# Substitutions in a minibinder against a GNAT family acetyltransferase

The target is a GNAT family acetyltransferase from Pseudomonadota.

Target sequence: MKITFVHLTESHFSLLLKWLEEKHVKTWWDPDVHWTDELIFKKYADYVKGYKLAHGTPKPIYPYIICVDEKPIGYIQLYNAHDFLRSKSLQGLPQCLAAFDVLIGEPDFLKRGIGTSAITIFLNQYATSYTHIFVDPESSNVAAIRAYEKAGFQKLGLQPDTNELWMIKQTHT

Starting binder sequence: MKTLEEFVRELKRANRKRRRKLVKELKKQFPGVRLVVVWDEEDSRFVFYVKDGDGRLYLVRIGR

Predicted complex (target, then binder):
Amino acid sequence: MKITFVHLTESHFSLLLKWLEEKHVKTWWDPDVHWTDELIFKKYADYVKGYKLAHGTPKPIYPYIICVDEKPIGYIQLYNAHDFLRSKSLQGLPQCLAAFDVLIGEPDFLKRGIGTSAITIFLNQYATSYTHIFVDPESSNVAAIRAYEKAGFQKLGLQPDTNELWMIKQTHT
Amino acid sequence: MKTLEEFVRELKRANRKRRRKLVKELKKQFPGVRLVVVWDEEDSRFVFYVKDGDGRLYLVRIGR
Repeated sequence: MKITFVHLTESHFSLLLKWLEEKHVKTWWDPDVHWTDELIFKKYADYVKGYKLAHGTPKPIYPYIICVDEKPIGYIQLYNAHDFLRSKSLQGLPQCLAAFDVLIGEPDFLKRGIGTSAITIFLNQYATSYTHIFVDPESSNVAAIRAYEKAGFQKLGLQPDTNELWMIKQTHT
Repeated sequence: MKTLEEFVRELKRANRKRRRKLVKELKKQFPGVRLVVVWDEEDSRFVFYVKDGDGRLYLVRIGR
């Protein structure tokens, strides 16, 4: 099994639509959005160009398709955690901080350790310029939390105003 | 009986199962209330609100 990453292109948008409407993905990735080709393009077309708007200003985002033996099976995106607005301030967290979001879209690739392996390989390849990496899964997403712990993330704490569990990993020891 | 503001506060903290239950209770007590998804052009993201019968929006969640 060989895990590789391909930068997002518009030709992947039909796969994103399929995956974002899969029950196991949709539960955690904007469950109240009813995705269409138009909405996929609206959100992800700028990502193909390497940016996402933050308060009207383009900021870098690095979107990749996760491949196993050259088969597209998921999606991962990396960005500077401080570039994009959140419901809770990241004040007090490291300045040189990456964040990422990941999904395994193809159901046959669930529960095989592929998520943990993909996260580990991806961060070692693409997040080397950051001192720390941050994730904030919903506290009820036990599978994601376990995958992040296996990838070396440690719990920082449950956010009392939301259902988010903050987790962090040091990139260099 | 919960106020609308108390429902919004609980919705912010709710997991998926509790959110479904809270939404049912909210709509029962406040029949004119809706859950709405808005595209934020400046931040290129979906934002999730409770909208009351007067059209007032209460932030619940910011999307990815």

All structures and binding effects described here are computed predictions, and none is an experimental measurement.

## Trial 1: R19D, R61I, G63H

For R19D, R61I and G63H, the model expects binding to fall. Binder R19 in helix 2 and R61 in strand 3 both form salt bridges with target D32, which neither replacement can do. The new loop histidine lies against target D30 and P31 and hydrogen-bonds to D32, and the binder shifts position. Removing positive charge beside an acidic loop is a plausible cause, though no substitution is isolated. The starting design is kept.

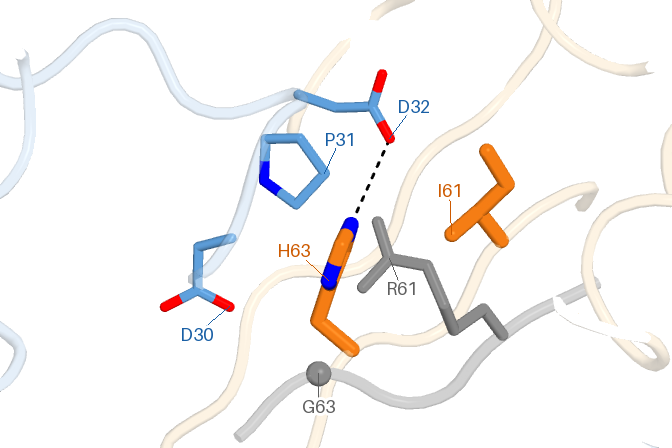
G63H and R61I, with old side chains in gray, new ones in orange, and target D30, P31 and D32 in blue. Throughout, dashed lines are the polar contacts of just the one model drawn; the text follows the consensus of the predictions, so the two can differ.

## Trial 2: I62Y

With I62Y, the predicted affinity of the binder for the target stays about where it was. Binder I62, in strand 3, only grazes target R86 and S87, and the larger tyrosine finds no lasting partner. Elsewhere, binder R16 gains contacts around target T27, W28 and P31, while binder E42 and R45 lose some. The substitution is not carried forward.

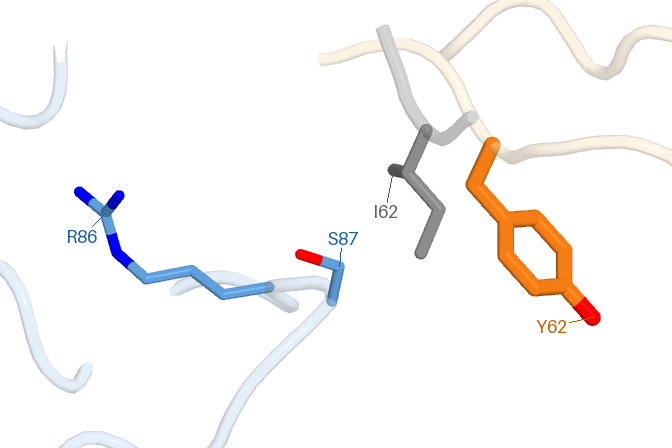
I62Y with target R86 and S87.

## Trial 3: R13N, R16E, R45Y

The predicted effect of R13N, R16E and R45Y on binding is neutral. Binder position 13, in helix 1, stays at the fringe of the target loop around D161. In helix 2, E16 loses the arginine's contact with target T27. In strand 2, Y45 keeps a hydrogen bond to the backbone of target L85 and adds packing against K52 and L85. Gains and losses may cancel, and the starting design stays.

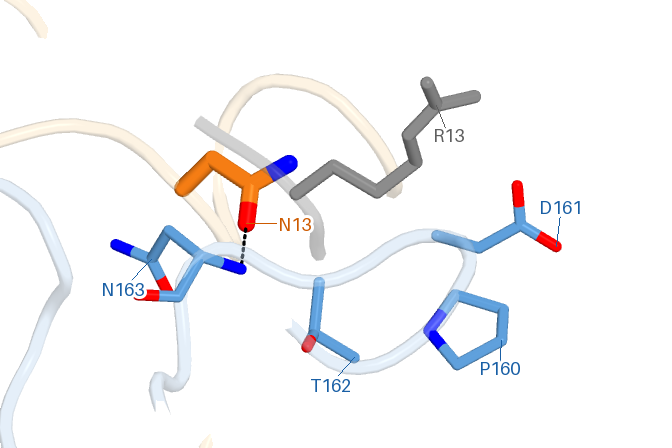
R13N with target P160, D161, T162 and N163.

## Trial 4: R13K, E42D

If R13K and E42D are applied to the binder, binding is predicted to stay flat. Binder K13 rests against target D161 and T162, which the arginine only brushes. At loop position 42, aspartate keeps the glutamate's hydrogen bonds with target H55 and G56. These run from backbone to backbone, which probably explains why a shorter side chain is tolerated. Neither substitution is kept.

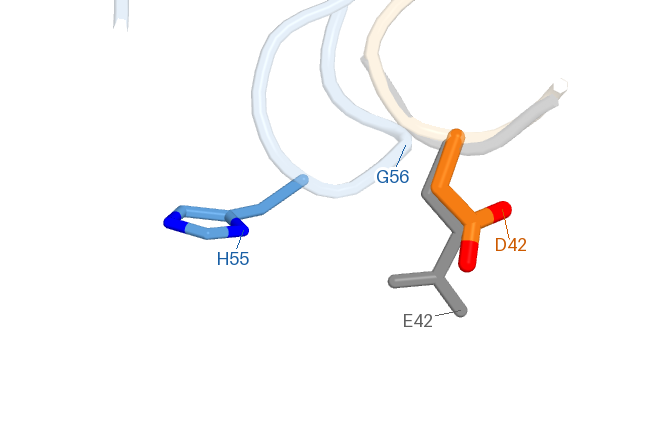
E42D with target H55 and G56.

## Trial 5: R19Y, E42Y, S44L

For R19Y, E42Y and S44L, the model expects binding to fall sharply. Beforehand, binder R19 pairs with target D32, while the backbones of binder E42 and S44 bond to the target stretch from K52 to G56. The variant cannot be placed reliably on the target, so its contacts are unknown. Lost charge pairing or added bulk could be responsible. The starting design remains the best design so far.

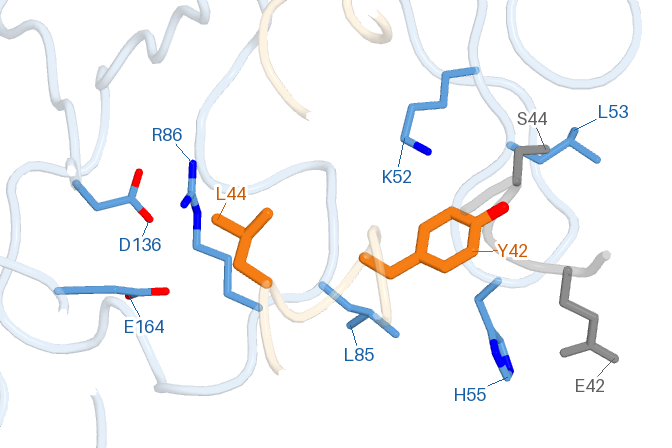
E42Y and S44L laid onto the earlier design's pose, with target residues including K52, L53, H55 and L85.

## Trial 6: E42Q

With E42Q, the computed affinity is essentially unchanged. Glutamine preserves the binder loop's backbone pairing with target H55 and G56, and trades packing against H55 for a hydrogen bond to the G56 backbone. This single substitution suggests that position 42 does not need a negative charge. E42 is retained.

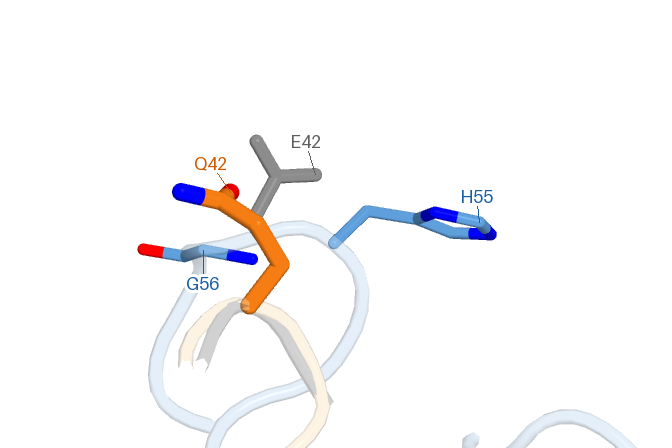
E42Q with target H55 and G56.

## Trial 7: R13K, R16Y, D43N

The modelled effect of R13K, R16Y and D43N on binding is favorable. Binder K13 settles against target D161, and Y16 takes over the arginine's contact with target T27. In the loop before strand 2, N43 keeps the hydrogen bond to the backbone of target H55 but loses its own backbone bond to K52.

Nearby, binder S44 exchanges its bond to target K52 for packing, and binder R45 lies against target L85. Binder R61 loses its salt bridge with target D32. A neutral amide may let the loop sit more comfortably, but the credit cannot be divided. All three substitutions enter the best design so far.

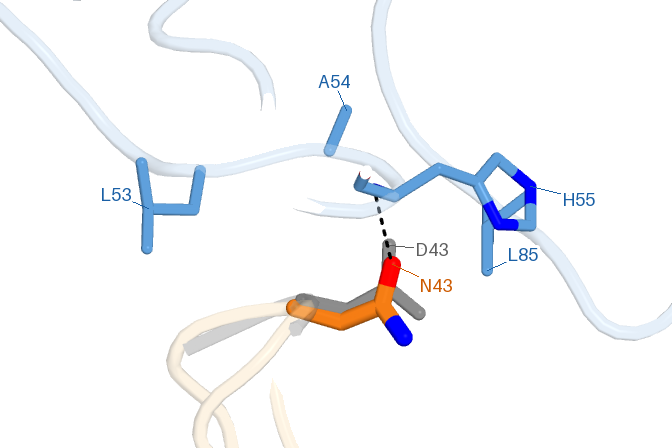
D43N with target L53, A54, H55 and L85.

## Trial 8: Y16R, N43D

If Y16R and N43D are applied, predicted binding goes down. Binder position 16 touches target T27 either way, while binder D43 and S44 recover their backbone bonds to target K52, so restoring hydrogen bonds need not help. The variant is simply the starting design plus R13K, which suggests that the previous gain depends on Y16, N43 or both. Both are retained.

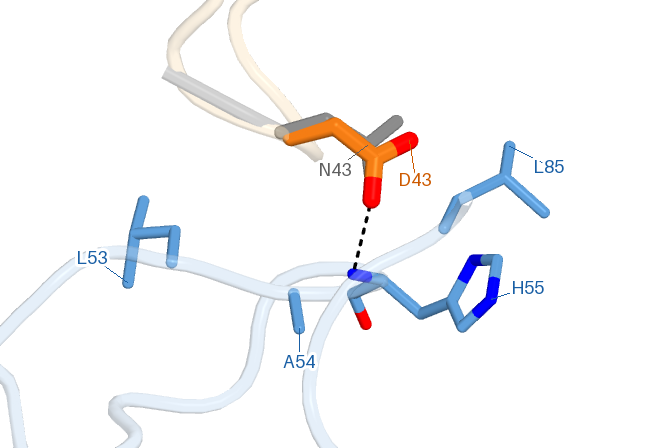
N43D with target L53, A54, H55 and L85.

## Trial 9: I62Y

For I62Y, now on the updated design, the model expects binding to hold. Here the isoleucine has no stable contact, whereas the tyrosine reaches target R86 and S87. Binder V37 meanwhile loses its packing against target D32. Neutral results in both backgrounds suggest that a ring at this position adds little, and I62 stays.

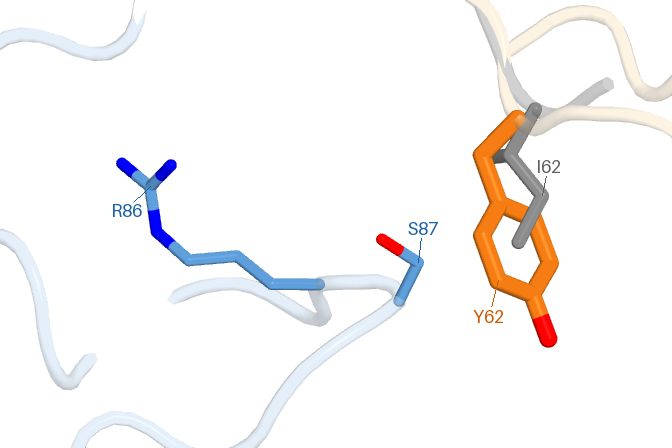
I62Y with target R86 and S87.

## Trial 10: G63S

With G63S, the predicted affinity of the binder for the target rises. The glycine, in the binder's C-terminal tail, skims target D30, and serine makes only glancing contact with D30 and K43. Its own contacts therefore explain little, although neighboring binder R64 gains packing against target W29. Serine is less flexible than glycine and may help hold that arginine in place. G63S is carried forward.

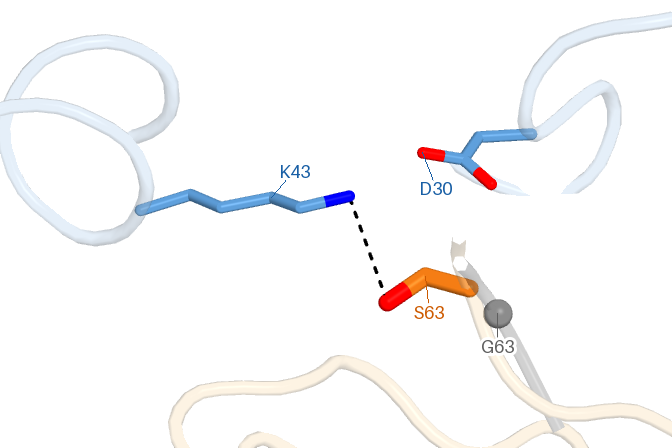
G63S with target D30 and K43.

## Trial 11: W39E, F46M

The computed effect of W39E and F46M on binding is detrimental. Binder W39, in strand 1, lies along target K42 and K43; glutamate instead touches target L39 and forms a salt bridge with K42. Binder F46, in strand 2, covers target V33, W35, L39 and K43, but methionine reaches only V33 and L39. The new charge pair apparently cannot replace broad aromatic packing on nonpolar groups and lysine stems, though either substitution could dominate. Both are dropped.

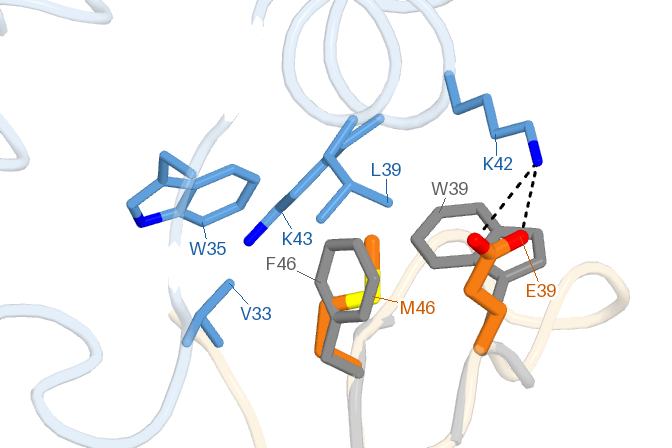
F46M and W39E with target V33, W35, L39, K42 and K43.

## Trial 12: N43Y, F48Y, R64Y

If N43Y, F48Y and R64Y are applied, binding is expected to go down steeply. The binder's terminal R64 forms salt bridges with target D101 and D136, rests on W29, and bonds through its backbone to D30 and K43. Tyrosine gives up all of this for a backbone bond to target K52.

Binder Y43 spreads over target A54, H55 and L85, while position 48, in strand 2, still meets target D32. Losing the positive charge at the acidic site is the likeliest cause, although the other tyrosines may contribute. None is kept.

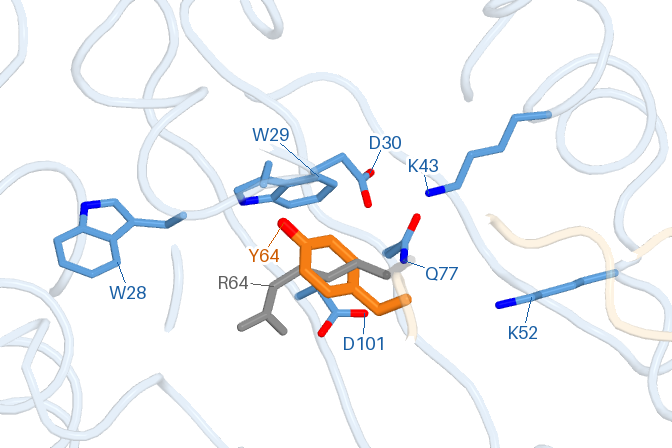
R64Y with target residues including W29, D30, K43, K52 and D101.

## Trial 13: E42K, N43D, S63G

For E42K, N43D and S63G, the model expects binding to fall. Binder K42 keeps the backbone pairing with target H55 and G56. Binder D43 loses the asparagine's packing against target L85 and, along with binder S44, returns to backbone bonding with target K52. Glycine at 63 loses a faint contact with target K43. Undoing G63S could account for the decline, and N43D may add to it, so the lysine's role is unclear. The best design so far is unchanged.

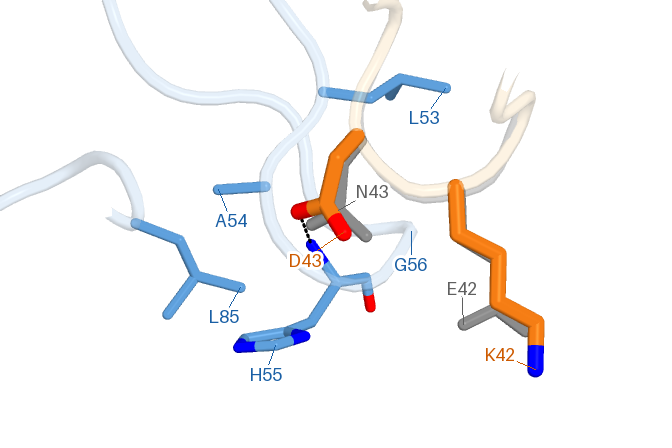
N43D and E42K with target L53, A54, H55, G56 and L85.

## Trial 14: R18E, F48L

With R18E and F48L, the modelled affinity rises. Binder position 18, in helix 2, has no persistent target contact before or after, and L48 sits against target D32 just as the phenylalanine does. The contacts do not explain the gain. Glutamate might ease repulsion within a very basic helix, or leucine might fit more easily. Both substitutions are carried forward.

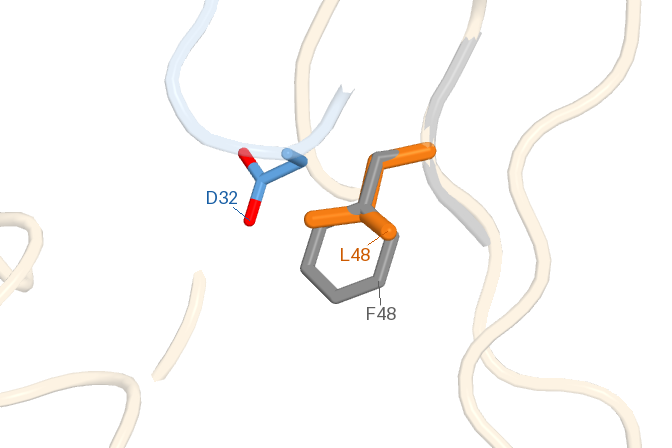
F48L with target D32.

## Trial 15: K12R

The predicted effect of K12R on binding is neutral. At this helix 1 position, lysine and arginine alike only brush target D161, T162 and N163. Binder I62 picks up contact with target R86, with no evident benefit. Keeping the same charge at the rim of the interface seems to change little, and K12 stays.

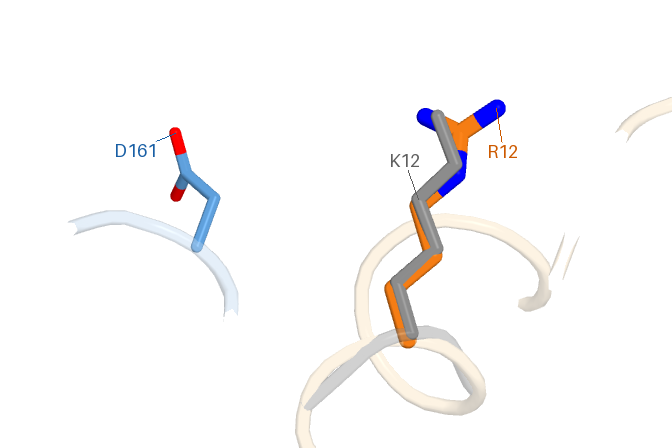
K12R with target D161.

## Trial 16: Y16M

If Y16M is applied to the binder, predicted binding stays flat. In the best design so far, Y16 in helix 2 leans on target P31, and methionine does the same. Nonpolar contact with the proline appears not to require a ring or a hydroxyl. Y16 is retained.

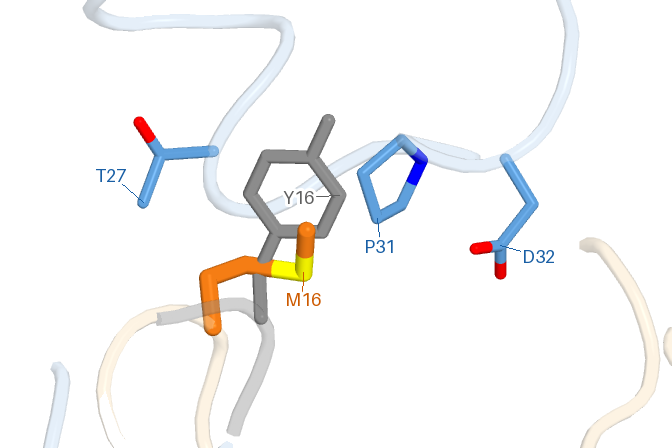
Y16M with target T27, P31 and D32.

## The final design

The best design overall comes from trial 14 and carries R13K, R16Y, R18E, D43N, F48L and G63S. It is predicted to bind far better than the starting design.

Final binder sequence: MKTLEEFVRELKKANYKERRKLVKELKKQFPGVRLVVVWDEENSRFVLYVKDGDGRLYLVRISR

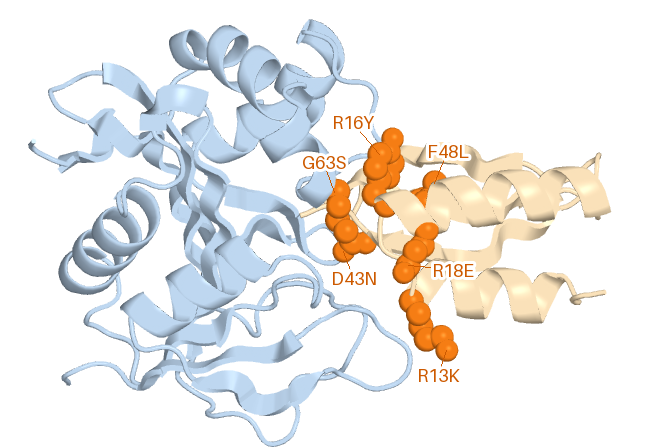
The whole final complex, with the target in pale blue, the binder in pale orange, and side chains that differ from the start as orange spheres.

## What this target wants from a binder

The predictions favor positive side chains facing the target's acidic residues. Binder R64 pairs with target D101 and D136, binder R19 with target D32, and binder R61, in the final design, with target E138. They also favor the aromatic pair of binder W39 and F46, which covers target V33, W35, L39, K42 and K43. Support for these positions comes from contacts and grouped substitutions, so their individual weights are uncertain.

Along target K52 to G56, the binder relies largely on hydrogen bonds involving backbone atoms. Binder position 42 accepts glutamate, aspartate or glutamine, and the favored designs have a neutral asparagine at 43 and a small serine at 44. Serine over glycine at binder position 63 is the only gain traced to a single substitution. Binder E18 and L48 are favored as a pair, and tyrosine or methionine serves at 16. Positions 12, 13 and 62 seem indifferent to the changes tried.

The predictions argue against combinations that remove the salt-bridging arginines, replace the aromatic pair, return aspartate to binder position 43, or put bulky residues at 42 to 44. New contacts gained at those costs do not make up the predicted loss.